Editing a minibinder against a Streptomyces protease inhibitor

Our target was a subtilase-type protease inhibitor from Streptomyces. The site was a face of beta strands bordered by loops.

Here is the target sequence: MRKLTGLVVTALAATAGLAAATPSAHAEPASLYAPSALVLTIASGEGPNAVIQRAATLSCAPRPTGTHPSPASACAELRQTAGDFHTLLSSEDNRICPMIYAPVTVSIDGVWQGQRISWQQTFTNGCKMDAATDTSTVWAF

And here is the starting binder, a helical protein of 66 residues: GHHHDDEDSAQARAVRQAAEEILRRFGIPGMDVDALLASPESANLSPDIRAVLQELQQMMREAEQQ

Here is the predicted structure of the unmutated complex.
């Protein structure tokens, strides 16, 4: 004869699991901080015909994370921009580049400190992009 | 009252709107990220782009649970 009393003990463990599994819907989620969650892209082309070649995610609140290889350093650099993402681009690199027209576009999209943002910059070619981005950790993915 | 949830809902909507805009840049206007990742066409995504879309999916799910 099979005993079913062990199943009752299993039901007790389920009850304890419910008590131990405090409803995380009421936990203190990341919503206590203004979200900073971005997607970074590097695309060949410009405008609506651009084709994304590389991409990374970056979340800076409550803590740096994402698929970006260096989230903490990238988040620190982004904070220094004060929302002006042109400051991620070097204007002091005097690199001589070919006169080839092969446009590339970098972009930042998402939510920055609770505000929706969509920012992009197109360069005439990859050499120009490299000159503008080589000093930035944000673009190093 | 306690309007913290209303502000969280506004932030969740902002995250969702950003994700939808990003999907348009991937050439998938009007399709949500759940439908894309469940489709057989998702097997053609590069690994880094697939990882980005999976992170977006997770972010939207967490925002909706608030």
């Amino acid at each position: 004869m099979r005993k079913l009393t062990g199943l009752v003990v299993t039901a007790l463990a389920a009850t304890a699991g419910l008590a131990a599994a405090t409803p995380s819907a009421h936990a203190e989620p990341a919503s206590l901080y203004a979200p900073s969650a971005l997607v970074l892209t590097i695309a060949s082309g410009e405008g609506p015909n651009a084709v994304i070649q590389r991409a990374a995610t970056l979340s800076c609140a409550p803590r740096p994370t994402g698929t970006h290889p260096s989230p903490a350093s990238a988040c620190a650099e982004l904070r220094q921009t004060a929302g002006d993402f042109h400051t991620l681009l070097s204007s002091e690199d005097n690199r001589i580049c070919p006169m080839i027209y092969a446009p590339v576009t970098v972009s930042i999209d998402g939510v920055w400190q609770g505000q929706r943002i969509s920012w992009q910059q197109t360069f005439t070619n990859g050499c120009k992009m490299d000159a503008a981005t080589d000093t930035s950790t944000v673009w190093a993915f | 009252g306690h309007h913290h949830d209303d502000e969280d809902s506004a932030q969740a909507r902002a995250v969702r709107q950003a994700a939808e805009e990003i999907l348009r840049r991937f050439g998938i206007p009007g399709m949500d990220v759940d439908a894309l990742l469940a489709s057989p066409e998702s097997a053609n995504l590069s690994p880094d782009i697939r990882a980005v879309l999976q992170e977006l999916q997770q972010m939207m799910r967490e925002a909706e649970q608030q």

All structures and effects here came from computer prediction, with no experimental confirmation. Each design was compared with the baseline, the best design up to that point.

We began with Ala14→Leu/Glu55→Gln/Leu56→Ile/Met59→His. Binder Glu55 had rested on target Thr57, while the other three only grazed the target. The predicted interaction suffered. The binder could not be placed reliably, and no single edit could be blamed.

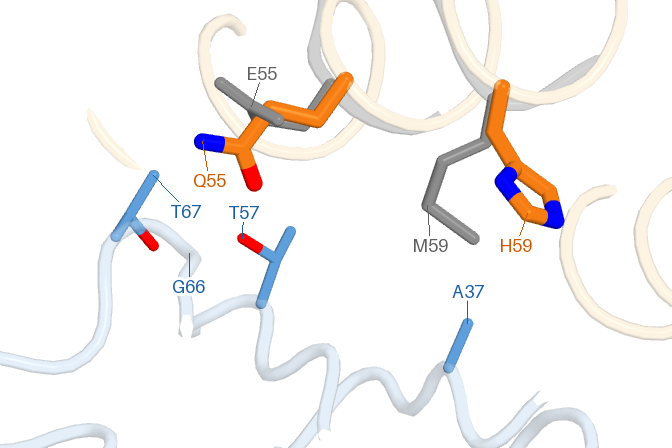
Met59→His and Glu55→Gln overlaid on the earlier pose near target Ala37, Thr57 and Thr67, with old side chains gray, new ones orange and target residues blue. Throughout, dashed lines are the polar contacts of just the one model drawn; a bond that most other predictions lack is treated as absent in the text.

Ile49→Ala shortened a helix 4 residue that brushed target Ile52. After this edit, the binder showed a predicted loss in affinity, and its pose became uncertain. So light a contact hardly explained that; perhaps the isoleucine also supported the binder's own fold.

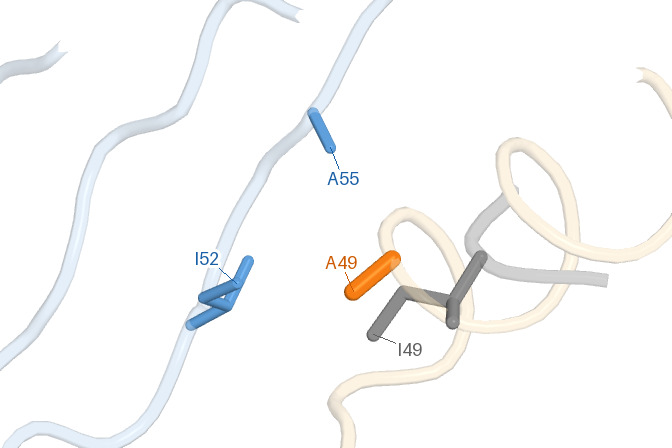
Ile49→Ala beside target Ile52 and Ala55.

Arg25→Met replaced a helix 1 residue that formed a salt bridge with target Asp109 and hydrogen bonds with Ser107 and Ser118. Edited this way, the binder was expected to bind less strongly. No dependable pose emerged, probably because methionine offered neither the charge nor the hydrogen bond donors this polar patch called for.

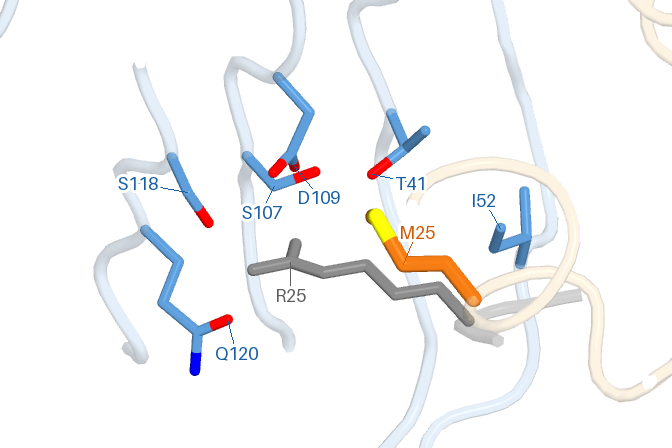
Arg25→Met among target Ser107, Asp109 and Ser118.

Next came Gln17→Tyr/Glu55→Asp. Binder Gln17 had hydrogen bonded to target Arg116, and Glu55 lay against target Thr57. The pair enhanced predicted affinity and became the baseline. Tyr17 spread over target Gly110, Val111 and Arg116, a plausible seat for a flat ring, while Asp55 touched Thr57 and Thr67. The pose shifted, giving up some contacts but letting binder Gln11 hydrogen bond to target Ser59 and the Ser36 backbone. The edits' separate shares were unclear.

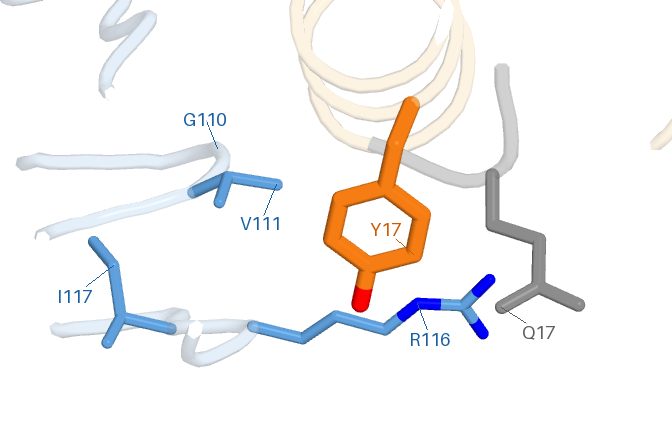
Gln17→Tyr with target Gly110, Val111 and Arg116.

Gln11→Met changed the helix 1 residue making those bonds to target Ser36 and Ser59. It sharply impaired predicted binding. Methionine leaned on target Pro35, apparently too little to repay the lost hydrogen bonds, and binder Val15 left target Ala37.

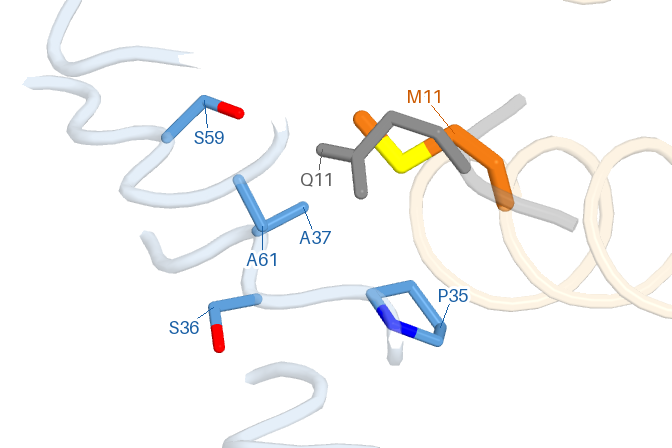
Gln11→Met near target Pro35, Ser36 and Ser59.

Ala14→Trp enlarged a helix 1 residue tucked against target Pro35 and Val111. The modelled interaction suffered badly, with no trustworthy pose. Most likely the ring had no room where the helix ran so close to the target.

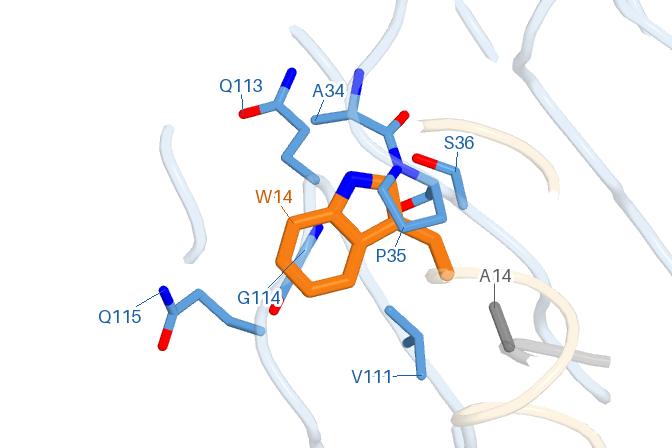
Ala14→Trp overlaid on the earlier pose by target Pro35 and Val111.

Then came Gln11→Asn/Glu21→His/Phe26→Tyr/Gln66→Leu. Binder Gln11 held target Ser36 and Ser59, Glu21 sat near the like-charged Asp109, Phe26 met target Ile52, and Gln66 skimmed Pro62. After these edits, predicted affinity fell far below the baseline and the pose was unresolved. Asparagine may have been too short for glutamine's bonds, but the other edits clouded that reading.

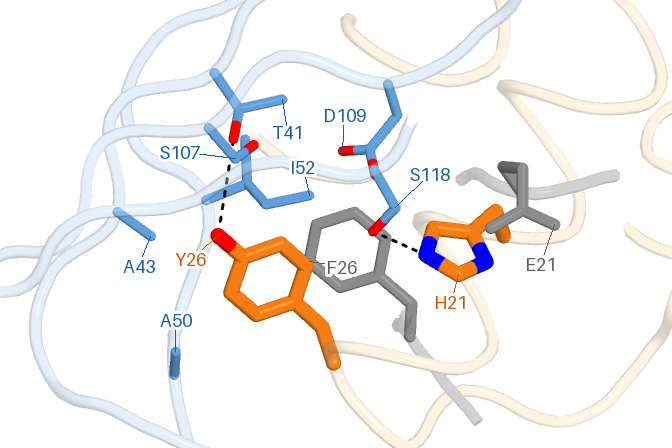
Phe26→Tyr and Glu21→His near target Ile52 and Asp109.

Gln11→Met/Tyr17→Val altered both the link to target Ser36 and Ser59 and the ring lying on target Gly110, Val111 and Arg116. This design was expected to bind much less strongly and could not be positioned with confidence. Met11 had already been costly alone, so valine's part remained unknown.

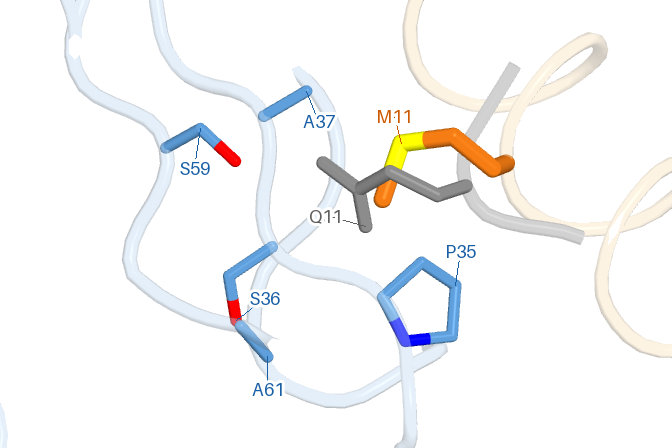
Gln11→Met beside target Pro35, Ser36 and Ser59.

Glu62→Trp changed a helix 4 residue with no lasting target contact. The substitution reduced predicted affinity. Tryptophan found no steady partner either, and although helix 1 picked up contacts, these did not explain the loss.

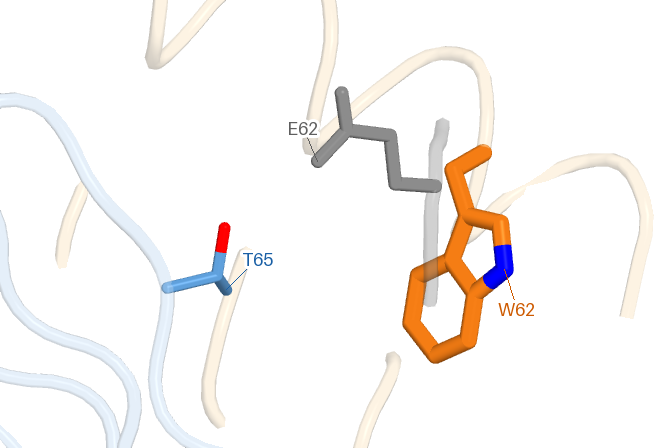
Glu62→Trp with target Thr65.

In Gln11→Arg/Ala12→Leu, the binder's glutamine had bonded to target Ser36 and Ser59, while its alanine had no regular partner. Together the edits severely impaired predicted binding, leaving no credible pose. Arginine may have fitted the glutamine's site poorly, though leucine could also have contributed.

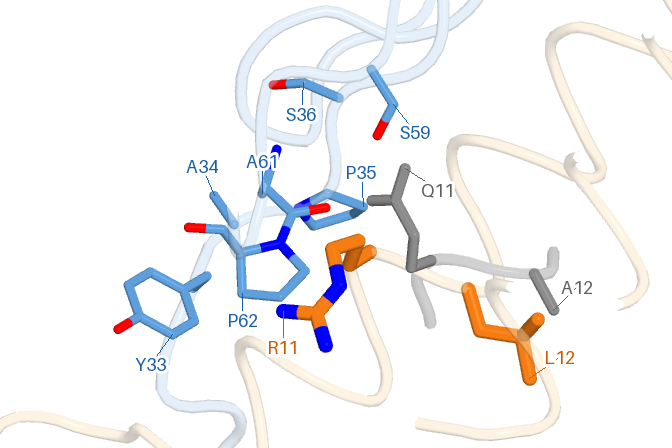
Gln11→Arg and Ala12→Leu overlaid on the earlier pose near target Pro35, Ser36 and Ser59.

Gln11→Tyr put a ring in place of the amide that bonded to target Ser36 and Ser59. The computed interaction suffered greatly. Tyrosine merely brushed target Tyr33 and Pro35, so it seemed to surrender the hydrogen bonds for almost no packing.

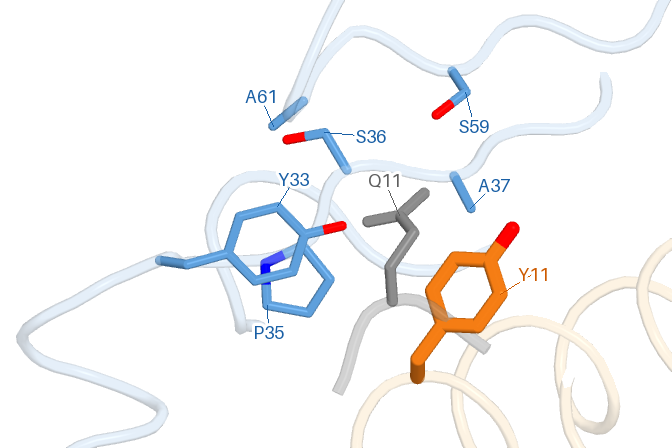
Gln11→Tyr among target Tyr33, Pro35, Ser36 and Ser59.

Ala14→Met put a long, flexible side chain where alanine met target Pro35 and Val111. Afterward the binder showed a large predicted loss in affinity and no settled pose. As with tryptophan, crowding was the likely cause.

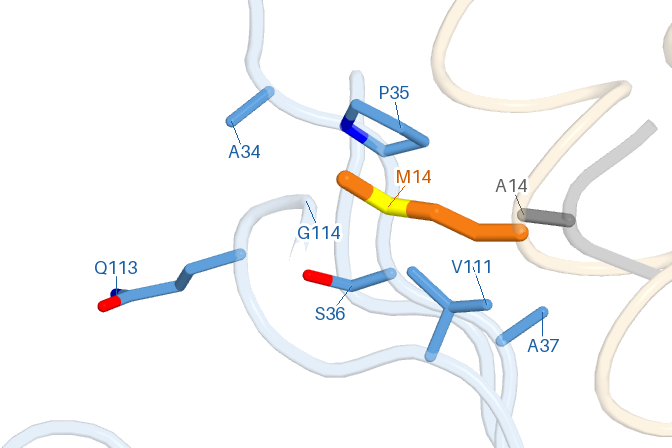
Ala14→Met overlaid on the earlier pose by target Pro35 and Val111.

Tyr17→Ala removed the ring covering target Gly110, Val111 and Arg116. So edited, the binder was predicted to bind far less strongly. Alanine reached only Arg116, the pose moved, and binder Gln11 lost its hydrogen bonds. This suggested that the ring both covered its own patch and held helix 1 in register.

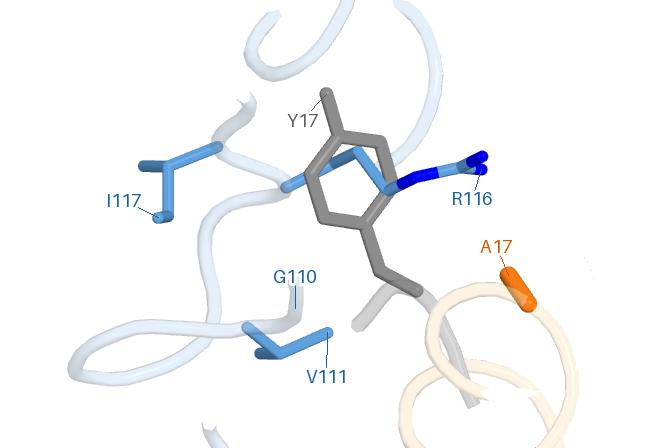
Tyr17→Ala with target Gly110, Val111 and Arg116.

We then had His2→Asp/Arg25→Phe/Phe26→Ala/Asp55→Glu. Binder His2 had no steady partner, Arg25 engaged target Asp109, Ser118 and Gln120, Phe26 touched target Ile52, and Asp55 met Thr57 and Thr67. The combination greatly reduced predicted affinity and gave no reliable pose. That fitted the earlier cost of replacing Arg25, without isolating it.

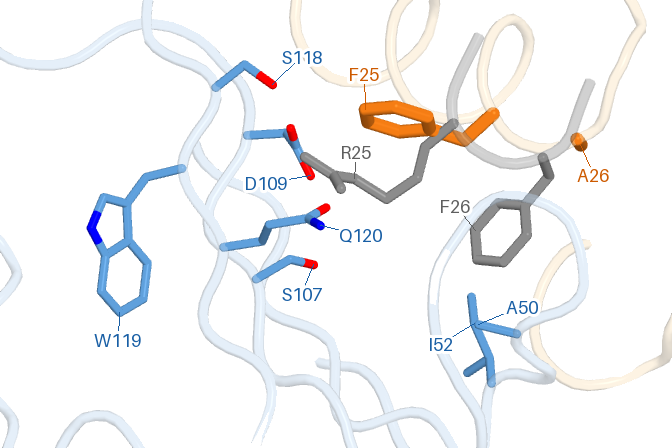
Arg25→Phe and Phe26→Ala overlaid on the earlier pose near target Ile52, Asp109 and Gln120.

In Ala10→Arg/Gly30→Asp, binder Ala10 had only skimmed target Pro35, and Gly30 lay in a loop without steady target contact. The edits improved predicted binding and were carried forward. Arg10 settled against Pro35, presumably using its long hydrocarbon stem, and binder Ala18 met target Ala37, though Ala14 left Pro35. Asp30 stayed unengaged, but an indirect contribution could not be excluded.

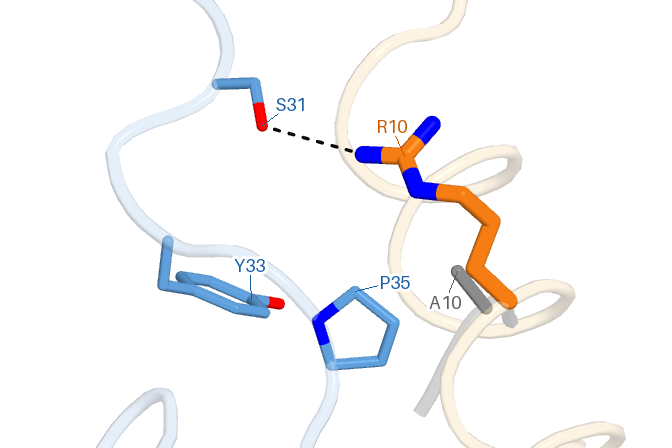
Ala10→Arg near target Tyr33 and Pro35.

Ser46→Pro changed a loop residue just before helix 4 that had no persistent target contact. The predicted interaction benefited, and this design became the baseline. Proline made no steady contact either; it may have helped by stiffening the entry into the helix.

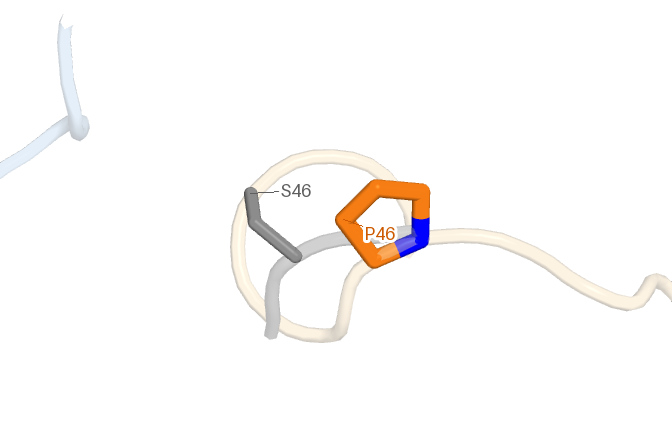
Ser46→Pro, with the old binder overlaid on the new pose and no target residue close enough to draw.

Next was Glu20→Asp/Phe26→Leu/Asp48→Ser/Val52→Ala. Binder Glu20 had formed a salt bridge with target Arg116, Phe26 touched target Ala43, Ala50 and Ile52, Asp48 bonded to the Ile52 backbone, and binder Val52 met target Val39. After these edits, the binder showed a predicted gain in affinity, and all four were kept.

Asp20 lost the bridge, Leu26 retained target Ile52, Ser48 bonded to the backbone of target Ala55, and binder Ala52 nestled against that same residue. The pose shifted: binder Arg24 gained a salt bridge to target Asp109, while Arg25 gained a bond to Ser107 and lost those to Ser118 and the Trp119 backbone. Smaller side chains may have let the helices reseat, but no edit could be credited alone.

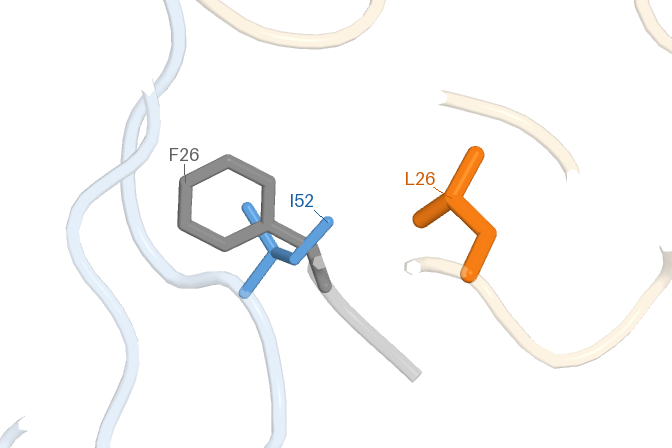
Phe26→Leu beside target Ile52, with the old binder overlaid on the new pose.

Gln11→Trp again replaced the binder's link to target Ser36 and Ser59. Edited this way, it was expected to bind about as strongly, and the baseline stayed. Tryptophan lay across target Pro35 and Ala37, and binder Ala14 regained Pro35. Broader packing perhaps repaid the lost bonds, although methionine and tyrosine had been tried on an earlier baseline.

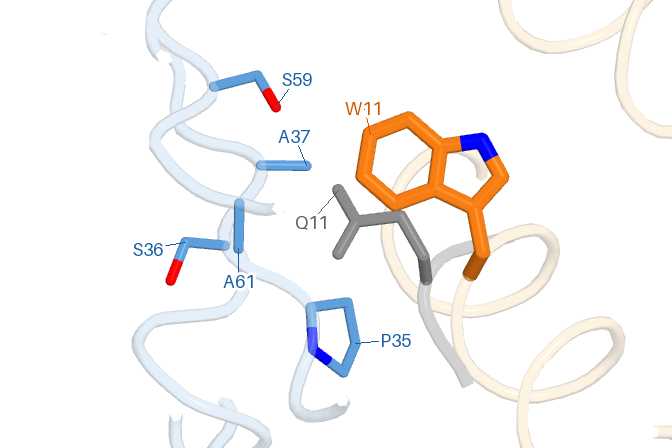
Gln11→Trp among target Pro35, Ser36, Ala37 and Ser59.

In Glu21→Met/Ile22→Lys, binder Glu21 had pressed against the like-charged target Asp109, and Ile22 against target Val39. The substitutions steeply reduced predicted affinity. Met21 made only glancing contact, while Lys22 formed a salt bridge with target Asp109 and hydrogen bonds with Thr41 and Ser107. But binder Arg24 lost its links to Asp109 and Ser118, and Arg25 its bond to Ser107. Lysine may have competed with the arginines or been costly to bury, though methionine's share was unknown.

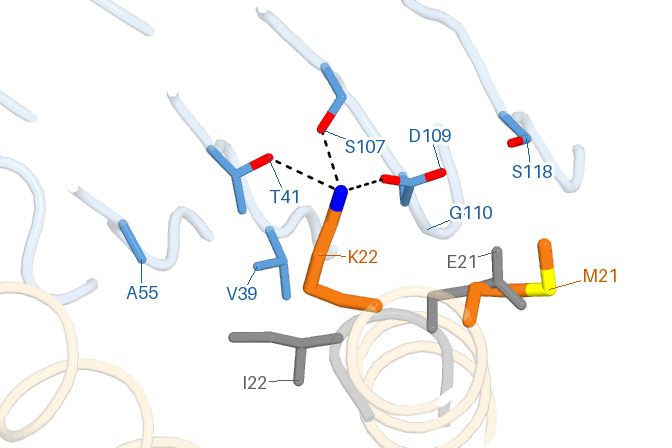
Ile22→Lys and Glu21→Met near target Val39, Thr41, Ser107 and Asp109.

The best design overall carried Ala10→Arg/Gln17→Tyr/Glu20→Asp/Phe26→Leu/Gly30→Asp/Ser46→Pro/Asp48→Ser/Val52→Ala/Glu55→Asp. Its predicted binding was far better than that of the starting binder, with a confidently modelled interface.

Its sequence was: GHHHDDEDSRQARAVRYAADEILRRLGIPDMDVDALLASPESANLPPSIRAALQDLQQMMREAEQQ

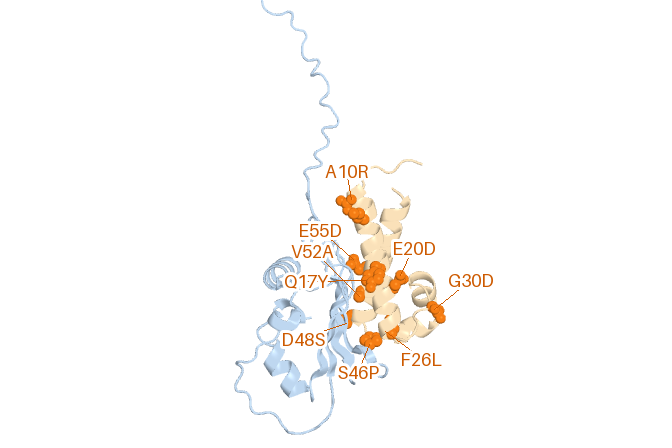
The final complex, with the target pale blue, the binder pale orange and side chains that differ from the start as orange spheres.

So what did this target want? Along binder helix 1, the predictions favored a tyrosine ring at 17 over target Gly110, Val111 and Arg116, a small alanine at 14, and arginine at 25 against Asp109, joined there by Arg24. At 11 they favored glutamine's hydrogen bonds to target Ser36 and Ser59, with tryptophan the only replacement that held level. Hydrophobic residues at binder positions 22, 26 and 49 covered target Val39 and Ile52.

With less certainty, since they arrived in groups, the predictions favored binder Arg10 on target Pro35, small residues at 48 and 52 against target Ala55, and aspartate at 55 bonding to target Thr57. Proline at binder position 46 helped from outside the interface. What they argued against was bulk at 14, trimming 17 or 49 to alanine, removing the charge at 25, methionine or tyrosine at 11, tryptophan at 62, and, more tentatively, crowding another positive charge toward target Asp109.